The starting design is a nanobody aimed at an acyl carrier protein from Streptomycetaceae.

Target sequence: MIGEELQTVIRNQAPDLSEGRPLTADDKLLDLGIDSLGLVELIINIEESFSIVIPDEDMLADNFTSVGTVADLVERIKATSR

Starting nanobody: QVQLVETGGGLVQAGGSLRLSCVASGGGYHILRMGWFRQAPGKERDFVAGIRILSGRTYYQDSVKGRFTISRDNAKNTVYLQMNSLKPEDTAVYYCKAIAIRIGADIDLDAVWGRGTLVTVSS

Residues are numbered sequentially along each chain, not by an antibody scheme. Every structure and binding effect described here is predicted by computer, and none is measured in the laboratory.

All three binder loops reach the target. In CDR1, H30 lies against target S36 and L37, and L32 against target V40. Binder R33 forms salt bridges with target E47 and D56, while R52 in CDR2 also pairs with E47 and K97 in CDR3 with D56. CDR3 adds I99, I101, I107 and L109, which spread over a largely nonpolar surface including target L30, L39, M59 and F64. Each mutant is made from the running best, initially this design, and compared with it.

We begin with L54->I/G104->S. Binder L54 in CDR2 rests on target V40 and I44, and G104 in CDR3 grazes target S36. The pair is predicted to be neutral, so the running best stands. The isoleucine keeps I44 but loses V40, and the serine remains at the fringe, suggesting some latitude at both positions.

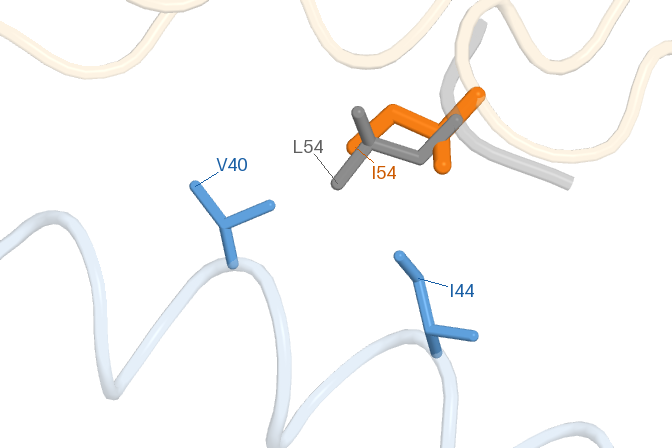
L54->I beside target V40 and I44, with the old side chain gray, the new one orange and target residues blue. Only one of the repeated predictions is pictured each time, with dashes for its possible hydrogen bonds; the text follows the consensus of the predictions, so the two can differ.

Next comes R52->E/I99->Y. Binder R52 pairs with target E47, and I99 sits against target D56 and M59. This mutant ranks worse. The tyrosine keeps both contacts and adds a hydrogen bond to the D56 backbone, but binder K97 loses its salt bridge, and the glutamate puts a negative charge near E47. Repulsion is a plausible cause, although the two mutations cannot be separated.

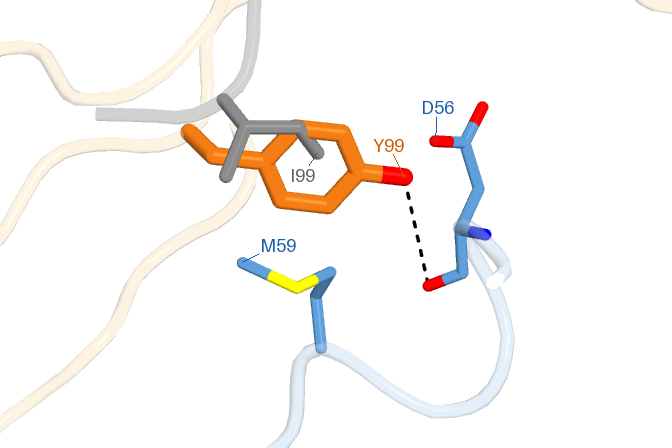
I99->Y with target D56 and M59.

R33->K/R52->K exchanges two arginines for lysines. Both reach target E47, and binder R33 also pairs with target D56, hydrogen bonds to the target I54 backbone and leans on M59. The substitution is predicted to be severely damaging. No reliable binding arrangement emerges, so new contacts cannot be described. Lysine preserves the charge but lacks the flat guanidinium group that donates hydrogen bonds in several directions, which at least one of these sites probably needs.

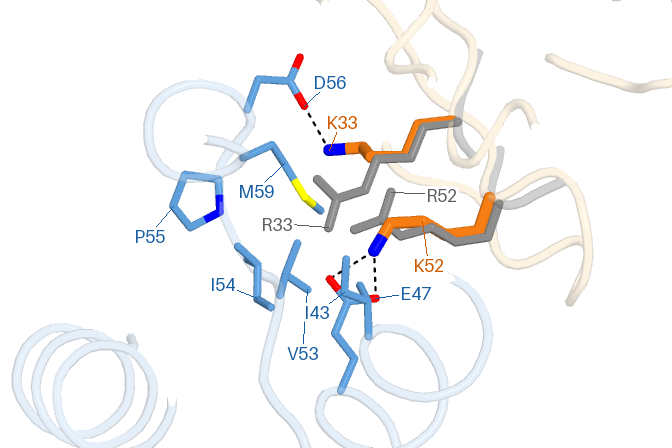
R33->K/R52->K amid target I43, E47, V53, I54, P55, D56 and M59.

In Y59->K/K97->Y, binder Y59 in CDR2 starts against target V53, and K97 starts in its salt bridge with target D56. The combination is predicted to be tolerated, without displacing the running best. The new lysine finds no lasting partner, while the tyrosine at 97 lies against D56 and hydrogen bonds to it. A neutral donor may substitute for the charge here, though new contacts from binder L32 and I103 could also be compensating.

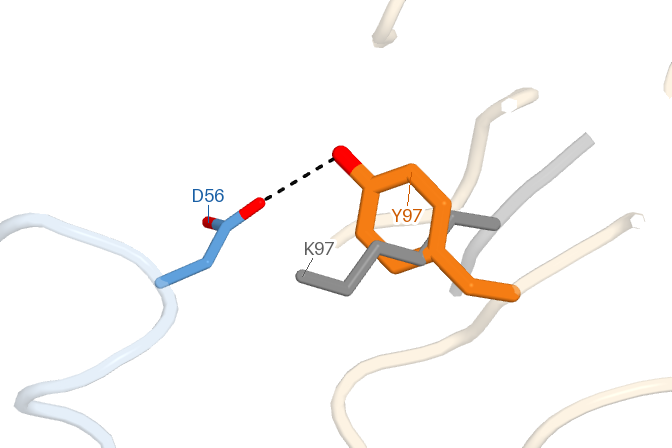
K97->Y next to target D56.

Consider L32->P/I103->V. Binder L32 contacts target V40, and I103 in CDR3 only brushes target S36. This mutant outperforms the starting design in silico and becomes the running best. Both new side chains keep the same partners, but hydrogen bonds to S36 appear from binder H30 and the G104 backbone. Proline may stiffen CDR1, or the smaller residues may let the loops settle closer. Neither mutation can be credited alone.

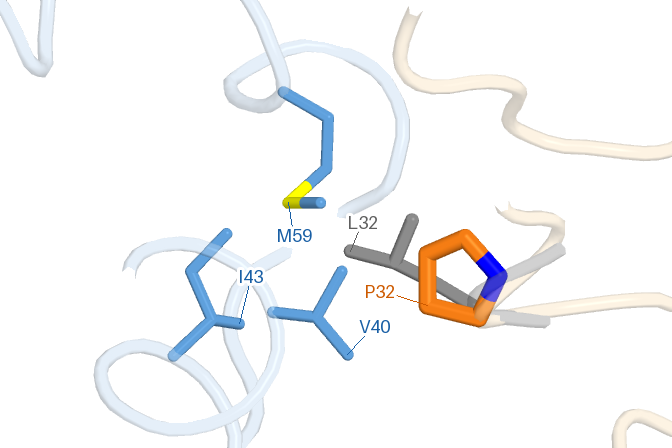
L32->P near target V40, I43 and M59.

L54->R places a charge where the binder's leucine covers target V40 and I44. It is predicted to be neutral and is not retained. Arginine keeps I44, gives up V40 and forms a salt bridge with target E41. An exposed salt bridge often gains little over contact with water, and this one may merely offset the lost packing.

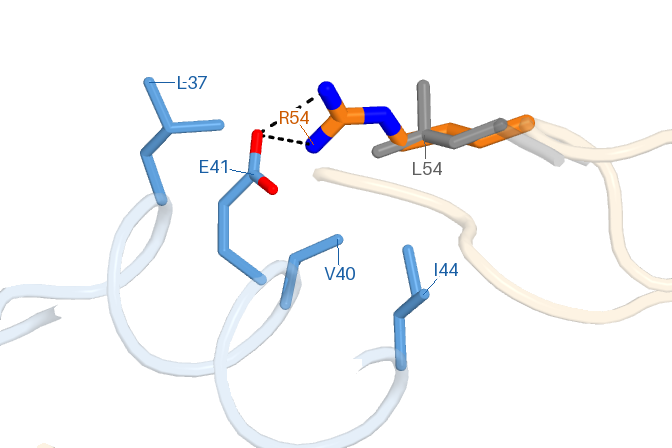
L54->R among target L37, V40, E41 and I44.

K97->R alters the binder lysine that lies against target D56 and pairs with its charge. The mutation is expected to hurt. Arginine makes the same interactions, so the contacts do not explain the result. Even an exchange that preserves charge and partners can carry a predicted cost.

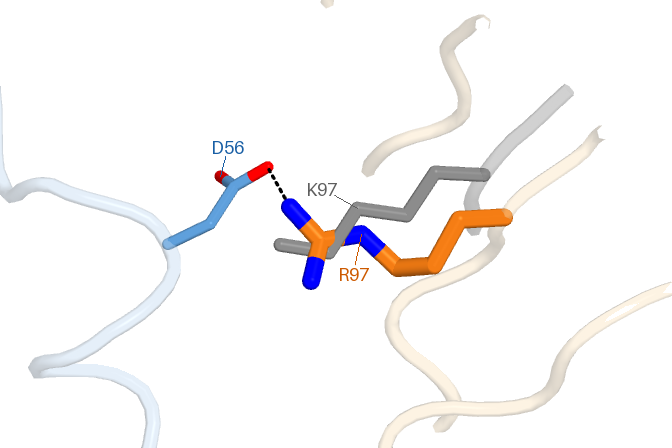
K97->R beside target D56.

With R52->T, the binder's other partner for target E47 is changed while R33 stays in place. The mutant underperforms in silico. Threonine is short and uncharged and scarcely reaches E47, and binder I99 also loses contact with target D56. This single mutation suggests that the R52 salt bridge matters, consistent with both earlier mutants that replace it.

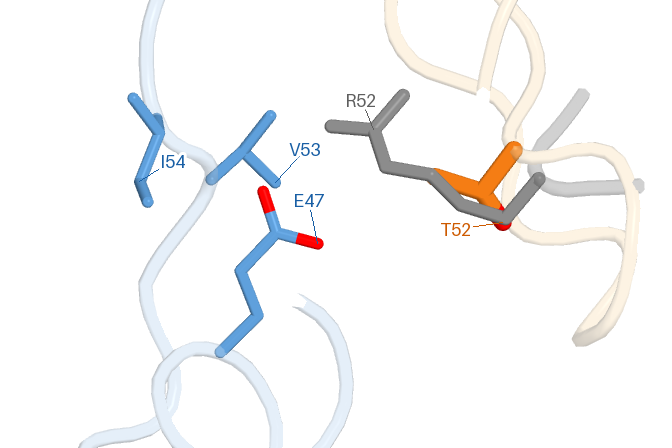
R52->T facing target E47, V53 and I54.

L109->I moves a branch point in a CDR3 side chain that, in the running best, touches target M59 and A61. It is predicted to be strongly beneficial and is carried forward. Isoleucine retains both partners and also reaches target L60 and F64. The two amino acids are equal in size and similarly hydrophobic, so the gain probably comes from shape: branching nearer the backbone seems to fit this nonpolar patch better.

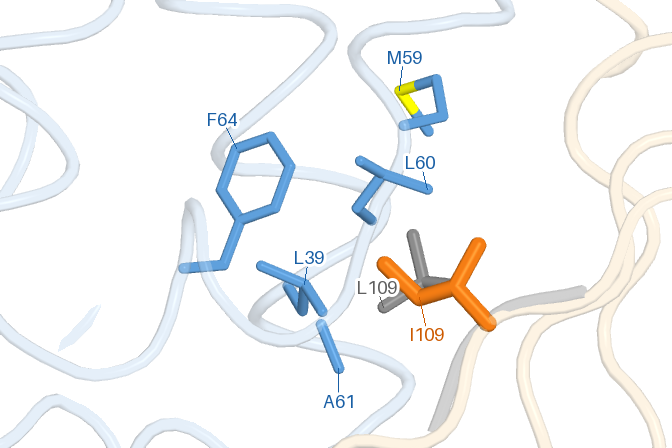
L109->I with target L39, M59, L60, A61 and F64.

P32->Y puts an aromatic ring where the binder's proline meets target V40. The result ranks worse. Tyrosine touches target V40, I43, I44 and M59 and hydrogen bonds to E47, but binder R33 loses both its E47 salt bridge and its M59 contact. The ring appears to intrude on its neighbor's territory, trading valuable interactions for more numerous ones.

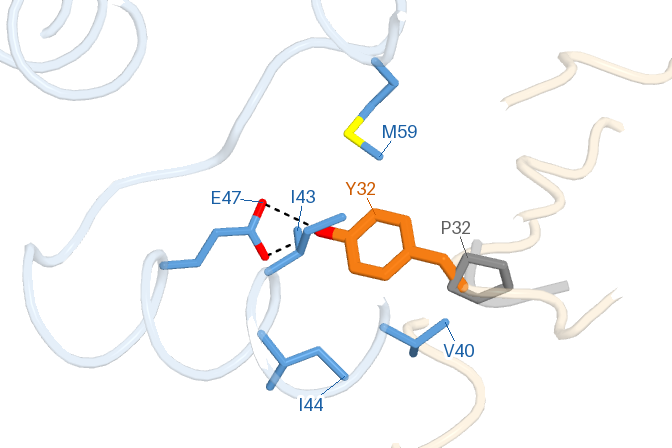
P32->Y surrounded by target V40, I43, I44, E47 and M59.

S55->T/R102->Y changes two peripheral binder residues: S55 in CDR2 has no consistent partner, and R102 in CDR3 just skims target S36. Together they are predicted to be advantageous, giving a new running best. Threonine now rests on target I44, the tyrosine remains marginal, and binder I101 gains contact with target V40. The added methyl group at 55 offers a simple explanation, but the tyrosine could also help by shaping CDR3.

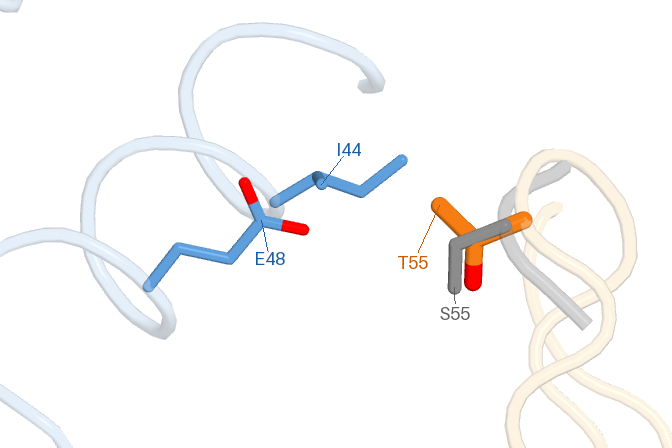
S55->T near target I44 and E48.

Now take I101->P, at the CDR3 residue resting on target V40. It is expected to hurt badly. Proline still touches V40 and adds target L39, so lost contacts are not the explanation. Its ring restricts the backbone and removes an amide hydrogen, which may be incompatible with the shape this loop needs.

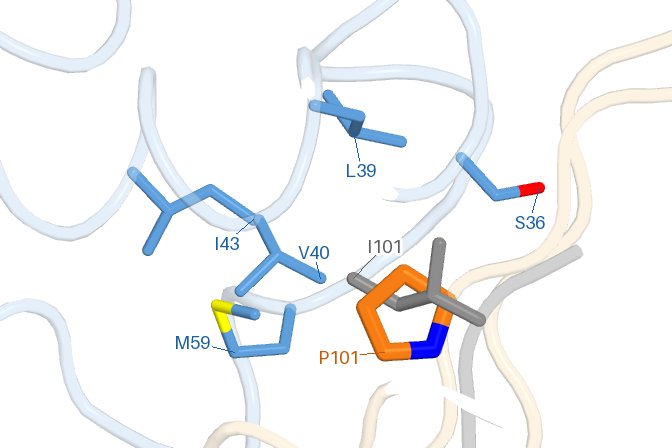
I101->P alongside target S36, L39, V40, I43 and M59.

Y59->D replaces a binder tyrosine that by now hardly meets target V53. The mutation is predicted to be tolerated, and the running best is unchanged. Aspartate makes no persistent contact. Since mutants with either charge here rank about level with their parents, this position probably contributes little.

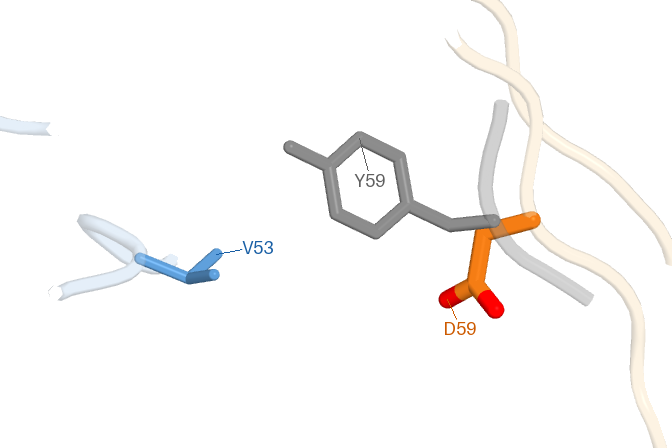
Y59->D and target V53.

In Y102->N/I107->F, binder Y102 starts at the edge of target S36, and I107 against target L30 and A61. The pair is predicted to be deleterious. Asparagine has no stable partner, while phenylalanine leaves A61 and spreads across target L29, L30, I34, D35 and L39. Binder I101 loses target V40 and binder V103 loses target D35, hinting that CDR3 shifts, though either mutation could be responsible.

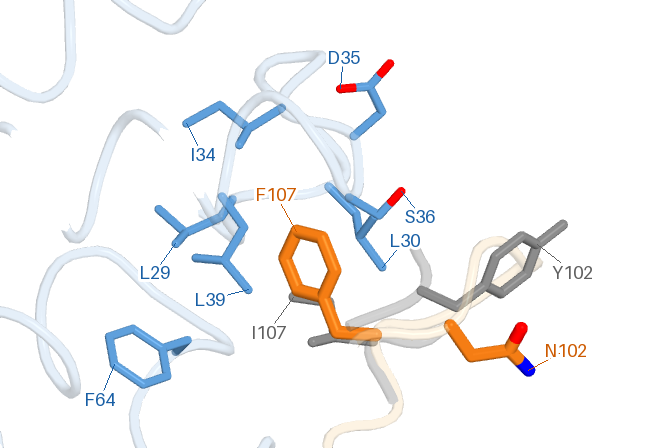
I107->F/Y102->N with target L29, L30, I34, D35, S36, L39 and F64.

I107->N makes the same binder contact with target L30 and A61 polar. This mutant ranks worse. Asparagine turns to target D35 and S36 and hydrogen bonds to the backbone of I34 and S36. Meanwhile binder V103 loses its hold on D35 and S36, including a backbone hydrogen bond. The new bonds apparently fail to repay the lost nonpolar packing and the disturbance to V103.

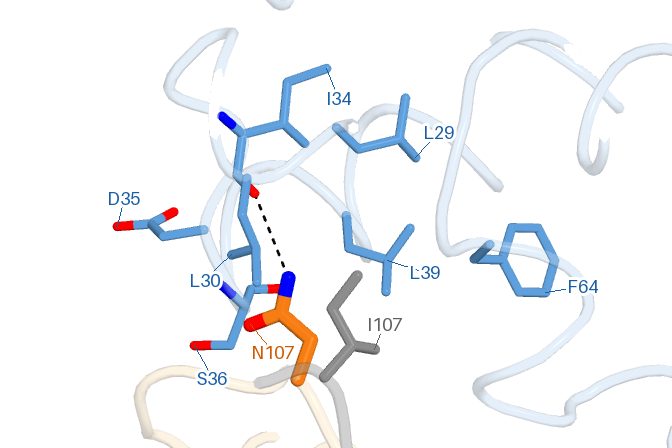
I107->N with target L29, L30, I34, D35, S36, L39 and F64.

P32->L/Y102->G restores the original leucine where binder P32 touches target V40, and removes the side chain of Y102, which grazes target S36. The mutant underperforms by a wide margin in silico. Leucine reaches target V40 and I43 and glycine stays peripheral, but binder V103 again loses D35 and S36. Both mutations allow more backbone freedom, so looser loops are a reasonable guess, with the share of each unknown.

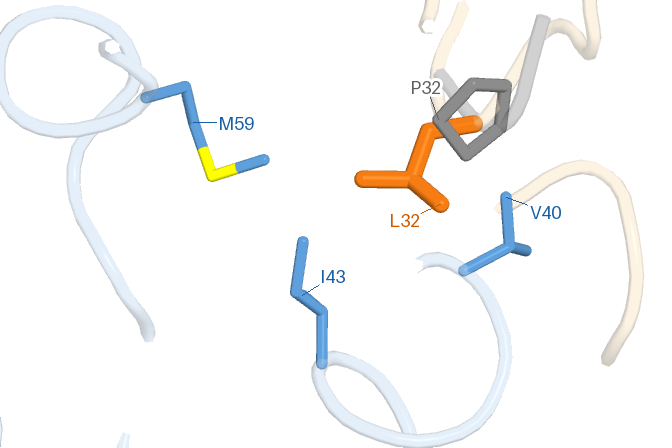
P32->L against target V40, I43 and M59.

I107->F by itself replaces the binder isoleucine on target L30 and A61 while keeping Y102. It is expected to hurt. The ring again covers target L29, L30, I34, D35 and L39, while binder I101 loses V40 and binder V103 loses L39 and its backbone hydrogen bond to S36. Phenylalanine is thus sufficient for a predicted loss. Like asparagine, it seems to reach toward D35 at the expense of the rest of CDR3.

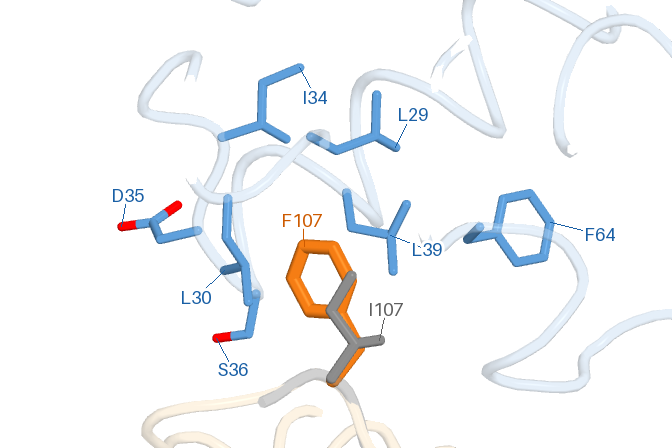
I107->F with target L29, L30, I34, D35, S36, L39 and F64.

The best design overall carries L32->P/S55->T/R102->Y/I103->V/L109->I. It ranks far better than the starting design, and its interface is predicted with confidence.

Final nanobody: QVQLVETGGGLVQAGGSLRLSCVASGGGYHIPRMGWFRQAPGKERDFVAGIRILTGRTYYQDSVKGRFTISRDNAKNTVYLQMNSLKPEDTAVYYCKAIAIYVGADIDIDAVWGRGTLVTVSS

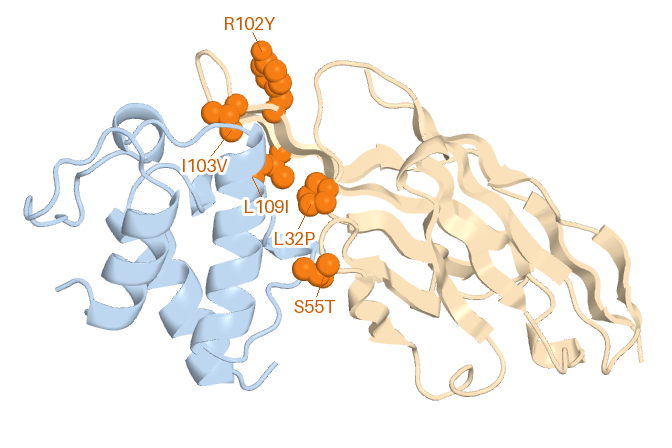
The final complex, with the target pale blue, the binder pale orange and side chains that differ from the start shown as orange spheres.

Against the target's acidic E47 and D56, the predictions favor arginines at binder 33 and 52, with lysine preferred to arginine at 97. Against the nonpolar surface, they favor medium-sized aliphatic side chains: I109 on target M59, L60, A61 and F64, which is the clearest single gain, I107 on target L30 and A61, and I101 on target V40. The best design also keeps binder H30 on target S36 and L37, and I99 on target D56 and M59. Compact P32 on target V40, T55 on target I44, V103 beside target S36 and the peripheral Y102 are favored too, though each arrives as part of a pair. Binder positions 54 and 59 appear permissive.

The predictions argue against removing the R52 salt bridge, swapping both interface arginines for lysine, placing proline at 101, tyrosine at 32, or phenylalanine or asparagine at 107, and combining leucine at 32 with glycine at 102. On this target, a side chain is favored when it fits its own patch while leaving its neighbors' interactions intact.